User: The target is an MmcQ/YjbR family DNA-binding protein from Xanthomonadaceae: MPARPKVDEKTLRGWMEGWPGVGTDVKWGNDLCFLVAGKMFCVHCLDGAGKGSLSFKVEDARFLELTDRPGFVPAPYLARAHWVKLDDPSALARAELQALLRRAYELILARLPKKTQRELAG

The starting design is an 89-residue minibinder: SSEEEDELLEDLYQEIMDIAQEIKKKFIKKGGVSEEDEEALKEEFERAFEKLMKKYKLPKDAKKILKAMAENQLKYVLRKVRKAREKRQ

The predicted pose of the binder on its target:
Amino acid sequence: MPARPKVDEKTLRGWMEGWPGVGTDVKWGNDLCFLVAGKMFCVHCLDGAGKGSLSFKVEDARFLELTDRPGFVPAPYLARAHWVKLDDPSALARAELQALLRRAYELILARLPKKTQRELAG
Amino acid sequence: SSEEEDELLEDLYQEIMDIAQEIKKKFIKKGGVSEEDEEALKEEFERAFEKLMKKYKLPKDAKKILKAMAENQLKYVLRKVRKAREKRQ
Repeated sequence: MPARPKVDEKTLRGWMEGWPGVGTDVKWGNDLCFLVAGKMFCVHCLDGAGKGSLSFKVEDARFLELTDRPGFVPAPYLARAHWVKLDDPSALARAELQALLRRAYELILARLPKKTQRELAG
Repeated sequence: SSEEEDELLEDLYQEIMDIAQEIKKKFIKKGGVSEEDEEALKEEFERAFEKLMKKYKLPKDAKKILKAMAENQLKYVLRKVRKAREKRQ
């Protein structure tokens, strides 16, 4: 049985950098942050004990369900705001992971001023 | 917590990461970190953190979370700056 493809920096950029308003910022040697109009929605750990993991925003209603699953934990410092950390993104089916990341983007996008939302849709 | 408090926590988390990055860049550019430079780095980080905390009314528990996060970021910044000094030797 072939292993699931690796979900690395190149893959994540390929999925998300084309989404309207998405930018990235690499904190020195540690985290790749995906932002929509400057607001963070996903963090990919590049270094250290958590290397390879993803932290991202989820719906309030899904937080307990997701953190009850193997491989998901409440995100450090951001659990109160219903961020989760997925230890090994390659363990999750790609379609499900992409849907979760798309939802994280949409949750943060929805907090932007309506004018900004229209400009990004346009 | 309210949605507004959660958004503020997220924004401040992001700002603390930015502060840590900027201070690290500044001290790496100076060509290394002596013990005196490390103390200056800590003081600058603490001033930036306190200035940030003054701008907002935060729940007490959110302040504790952000302080713990800031302390972790400062520790990480110092480790990276020390590593950079070692490479110059």

Where do they meet?

Reply: The binder's first helix lies across the target's basic K27, K39, K57, R80 and R111 and its hydrophobic W28, M40, Y77, L78 and W83. The binder's third helix adds contacts around the target's Y77 and R80. All structures and effects on binding here are computed predictions, not measurements.

User: Each round mutates the parent sequence, the best design so far. What does E5L/K80R do?

Reply: Predicted binding is about the same, so the parent sequence stays. Leucine 5 trades a salt bridge to the target's R80 for packing against it, and the binder's position 80 loses its bridge to the target's D47. Neither bridge seems essential.

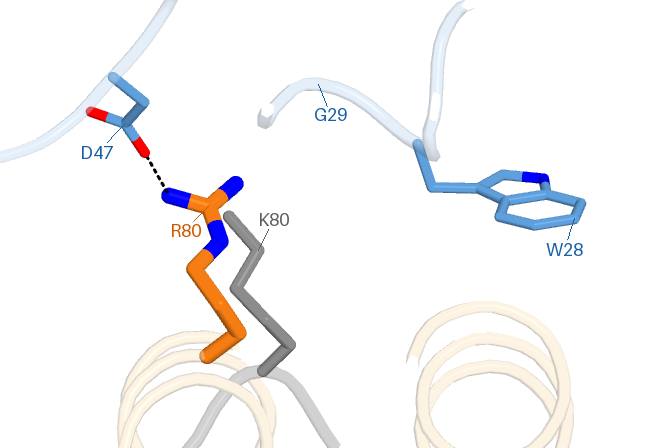
K80R near the target's W28, G29 and D47, with the old side chain gray, the new one orange and target residues blue. These views use one predicted model apiece and draw its polar contacts as dashes; the text counts only contacts that most of the models share.

User: And E10R/D18G?

Reply: Predicted binding is far weaker, and no reliable pose emerges. In the parent sequence, E10 pairs with the target's K57 and R111 and hydrogen-bonds to W83, while D18 pairs with the target's K27. Arginine probably meets repulsion among those positive charges, and glycine may also loosen the helix.

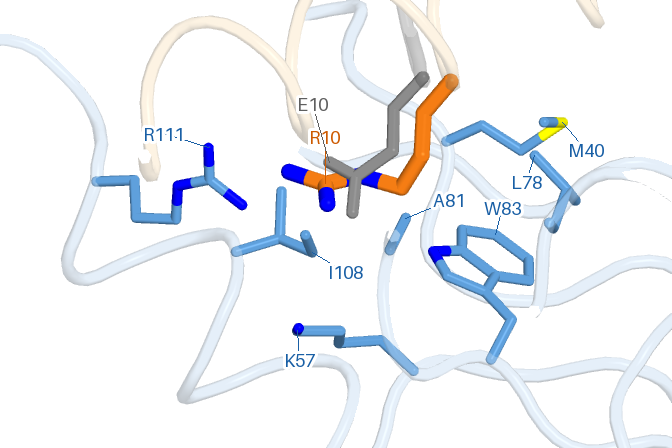
E10R with the target's K57, W83 and R111.

User: What about E5F/D6E/E7D/Q73K?

Reply: Predicted binding is stronger, and this becomes the parent sequence. F5 rests against the target's R80. The longer E6 reaches the target's K57, R111 and H82, while D7 bridges to both its K39 and R111. K73, in the third helix, pairs with the target's D31. Although the binder's E3 loses a salt bridge, charge matching appears better overall. No single mutation can take the credit.

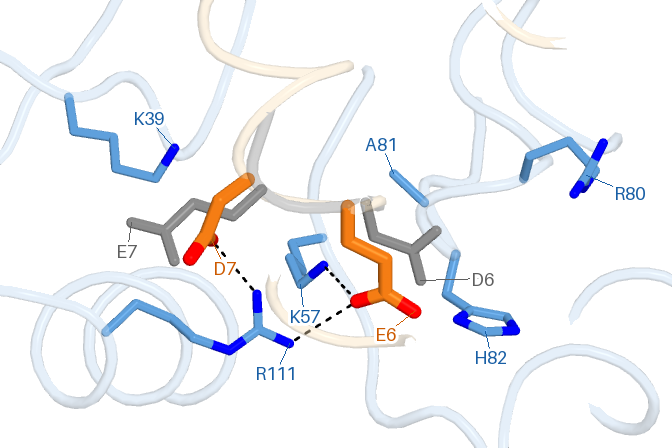
D6E and E7D with the target's K39, K57, H82 and R111.

User: What happens with E6D/N72L?

Reply: Predicted binding weakens, and both are dropped. The shorter D6 keeps the target's K57 but loses R111 and H82, and sits near its negative D60. L72 packs against the target's Y77, which asparagine only grazed, but the binder's L9 loses contact with the target's R80.

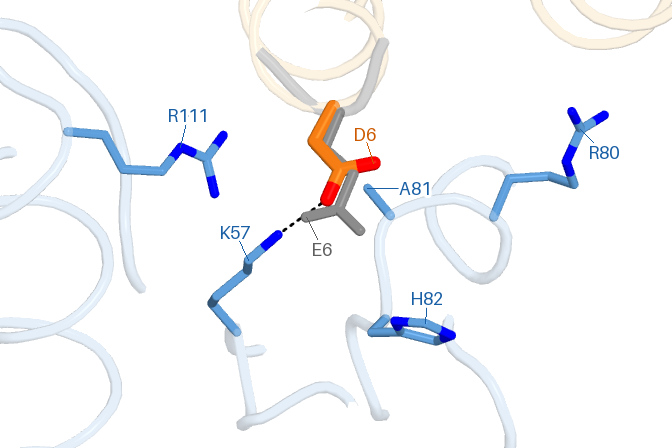
E6D with the target's K57, H82 and R111.

User: How does L9T/Q14L fare?

Reply: Predicted binding is much weaker. The smaller threonine gives up leucine's packing on the target's R80. L14 touches the target's K27 but cannot make glutamine's hydrogen bonds to the backbone of G38 and M40. Either loss could matter.

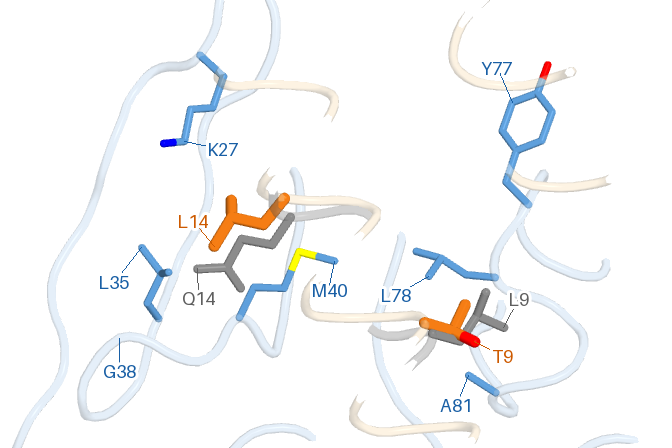
Q14L and L9T with the target's K27, G38, M40 and Y77.

User: And E10L/Y13W/K24A/K73F?

Reply: These leave predicted binding far weaker. L10 still packs on the target's W83, but without glutamate's hydrogen bond or its bridges to K39 and K57. W13 keeps the target's M40 and L78 but loses Y77. A24 hardly reaches the target's W28, and F73 packs there instead of pairing with D31. Hydrophobic contact seems a poor substitute for the lost polar bonds.

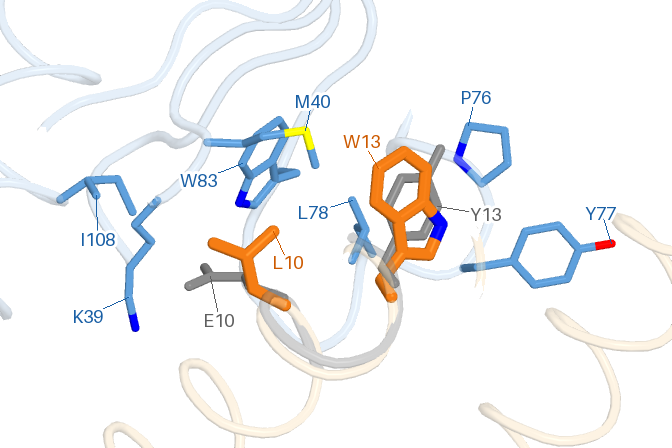
E10L and Y13W with the target's K39, M40, Y77, L78 and W83.

User: What does Q21D/D61E do?

Reply: It makes predicted binding stronger, and both mutations join the parent sequence. D21 keeps the hydrogen bond to the backbone of the target's W28, and E61 keeps the bridge to its R80. The contacts do not explain the gain, though extra negative charge near the target's K27 may help.

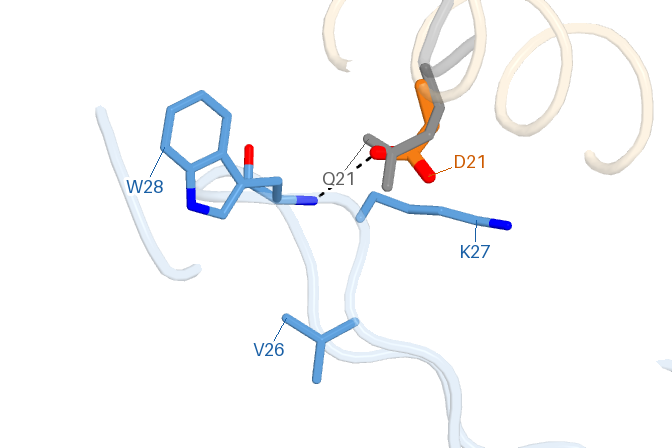
Q21D with the target's V26, K27 and W28.

User: What about M69I/N72E?

Reply: Predicted binding is weaker. I69 packs on the target's Y77 as methionine did, and E72 now packs there too. A charge against that ring may be unfavorable, but the contacts show no clear cause.

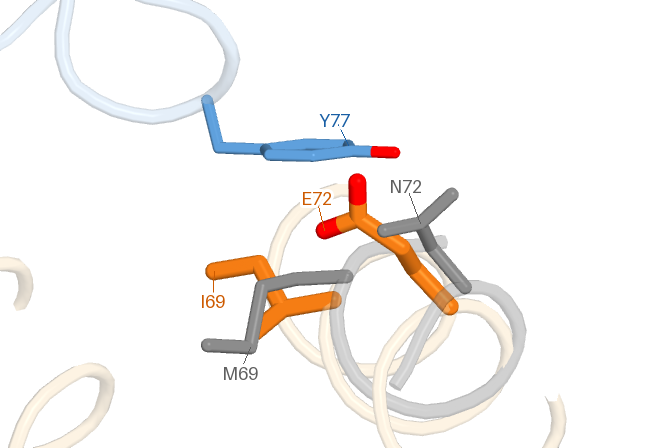
M69I and N72E beside the target's Y77.

User: And Y13H/M69I?

Reply: Predicted binding becomes much weaker. The smaller, more polar H13 keeps the target's M40 and L78 but loses Y77, which I69 still touches. Tyrosine may simply span this hydrophobic patch better.

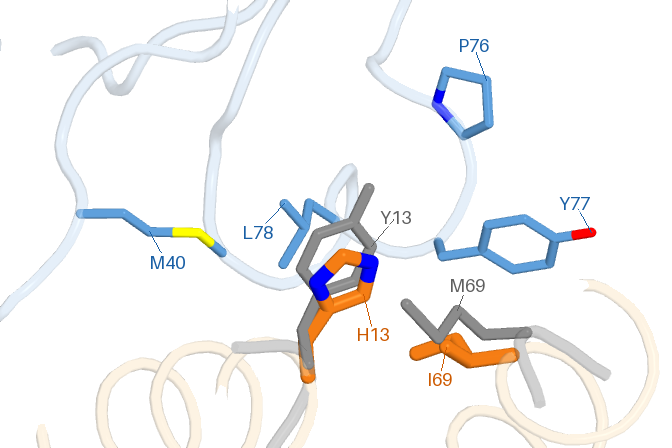
Y13H and M69I with the target's M40, Y77 and L78.

User: How about Q14K/Y76F?

Reply: Predicted binding barely changes, so neither is kept. K14 gives up the backbone hydrogen bonds and pairs with the target's D25, though near its positive K27. F76 still packs on the target's N30 without hydrogen-bonding to it. The new salt bridge may offset these losses, something leucine at 14 could not offer.

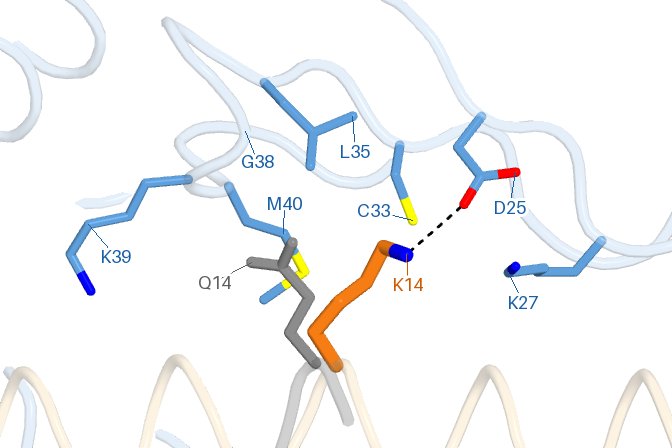
Q14K with the target's D25, K27, G38 and M40.

User: What comes of E6K/D21S?

Reply: Predicted binding holds about level, and the parent sequence stands. Position 6 lies between opposite charges on the target, so lysine pairs with D60 where glutamate paired with K57. That may be why the reversal is tolerated. S21 still touches the target's K27 but loses the bond to W28's backbone.

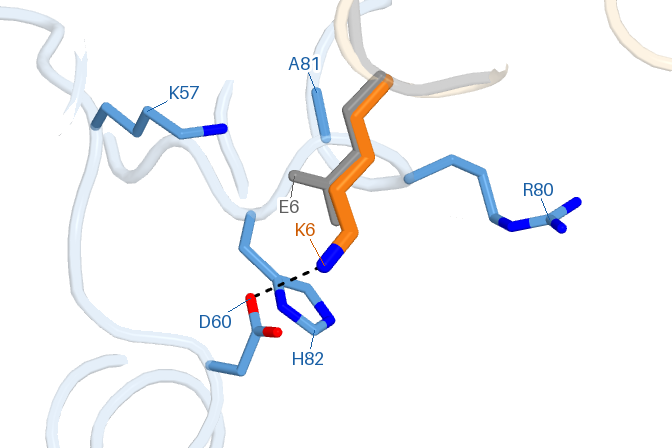
E6K with the target's K57, D60 and H82.

User: And D11L/M17F/E61R/N72I?

Reply: Predicted binding is far weaker. L11 loses the salt bridge to the target's K39, and R61 faces the target's R80 with a like charge. F17 adds packing on the target's C33, and I72 on its Y77, but this apparently cannot repay the lost charge pairs.

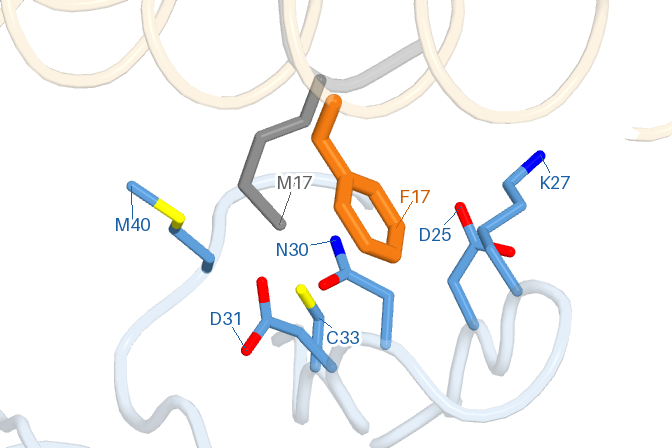
M17F with the target's K27, D31 and C33.

User: What about D7E/N72V?

Reply: The pair gives weaker predicted binding. E7 keeps the target's K39 but loses R111, and the binder's E10 loses its own bridge to K39. V72, like asparagine, only brushes the target's Y77. Side-chain length at 7 may help arrange this network of charges.

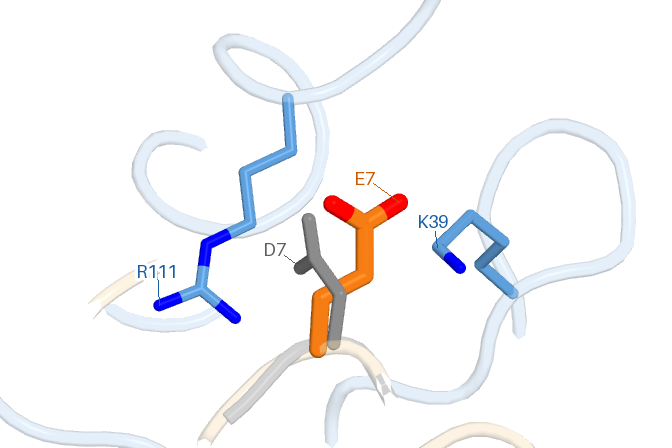
D7E with the target's K39 and R111.

User: And A20G/M69I?

Reply: Predicted binding is stronger, making this the parent sequence. Position 20 has no lasting target contact before or after, and I69 still packs on the target's Y77. However, the binder's Y13, Q14 and M17 now all touch the target's W28. Glycine may leave room for that ring to settle in, though neither mutation appears alone. M69I's presence here suggests its partners drove the earlier losses.

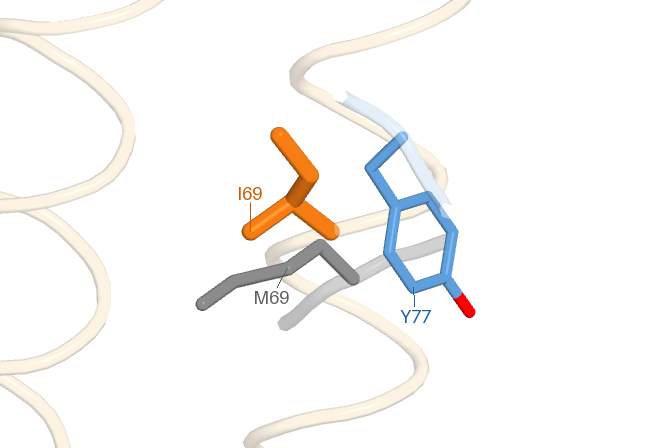
M69I beside the target's Y77.

User: What does E10D/D18F do?

Reply: Predicted binding is much weaker, with no dependable pose. Aspartate keeps E10's charge but may be too short to reach the target's K39, K57 and W83 together. Phenylalanine cannot replace D18's salt bridge to the target's K27 or its hydrogen bond to W28.

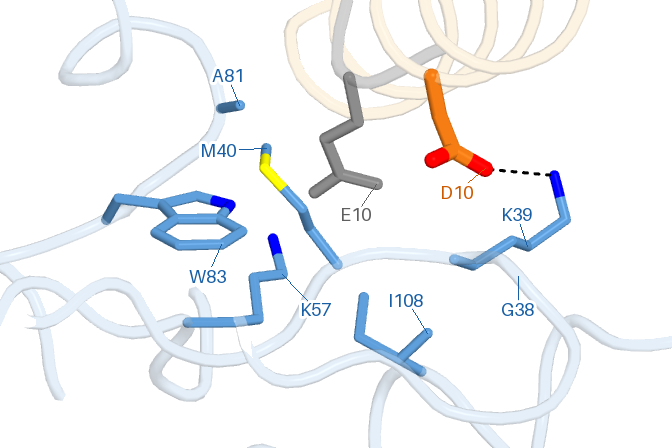
E10D with the target's K39, K57 and W83.

User: How about E3D/D11Y/Y13W/D21G?

Reply: Predicted binding is far weaker, and the binder shifts on the target. D3 loses the target's R111, Y11 forfeits the bridge to its K39, and G21 loses the hydrogen bond to its W28. The bulkier W13 leaves the target's W28 and Y77 for V43 and W83, which may contribute to the shift.

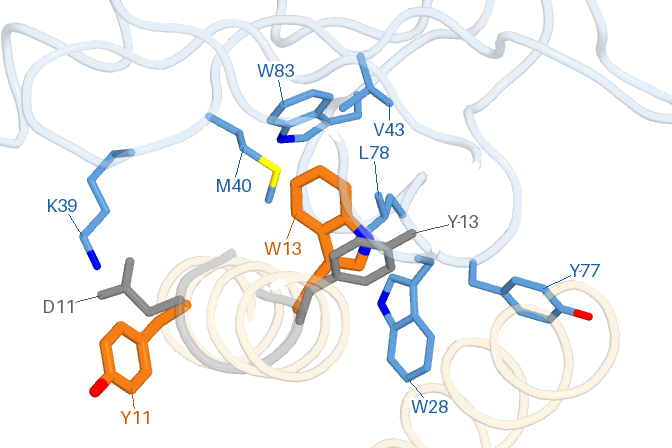
Y13W and D11Y with the target's W28, K39, V43, Y77 and W83.

User: And Y13Q/M17K?

Reply: Here predicted binding is much weaker, and no convincing pose is found. In the parent sequence, Y13 packs on the target's W28, M40, Y77 and L78, and M17 on its W28. Polar glutamine and charged lysine probably suit that hydrophobic surface poorly.

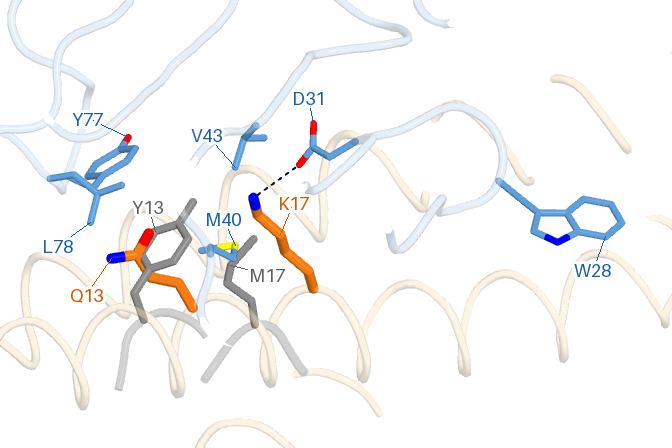
Y13Q and M17K with the target's W28, M40, Y77 and L78.

User: Which design comes out best?

Reply: The one carrying E5F/D6E/E7D/A20G/Q21D/D61E/M69I/Q73K, with a confidently modelled interface and far stronger predicted binding than the start: SSEEFEDLLEDLYQEIMDIGDEIKKKFIKKGGVSEEDEEALKEEFERAFEKLMKKYKLPKEAKKILKAIAENKLKYVLRKVRKAREKRQ

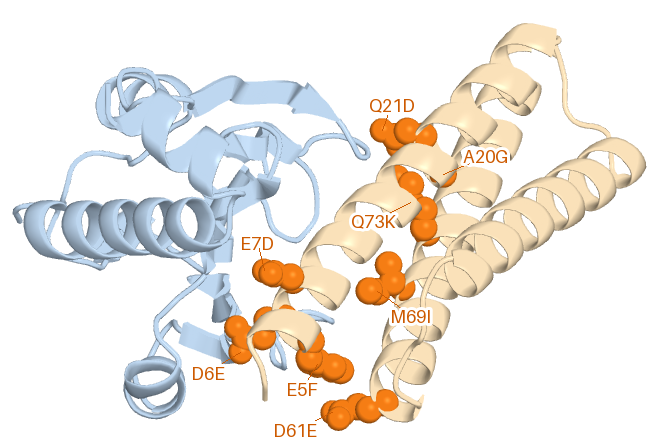
The final complex, with the target pale blue, the binder pale orange and side chains that differ from the start as orange spheres.

User: What does this target want from a binder?

Reply: The predictions favor acids facing its basic residues: the binder's D7, E10 and D11 around the target's K39, K57 and R111, D18 at its K27, and E61 at its R80. Length seems to matter, with aspartate favored at 7 and glutamate at 10. Positions 6 and 14 can accept lysine, probably because target acids lie nearby.

They also favor tyrosine at 13 on the target's hydrophobic patch, with the binder's M17 and D21 against the target's W28 and glycine at 20. Nonpolar side chains suit binder positions 5 and 9 at the target's R80, and 65 and 69 at its Y77.

The predictions argue against replacing the binder's E10 or Y13, putting positive charge at 61, or trading the acids at 11 and 18 for hydrophobic residues. Every round that changes N72 also does worse. Since mutations always come in groups, each of these preferences remains an inference.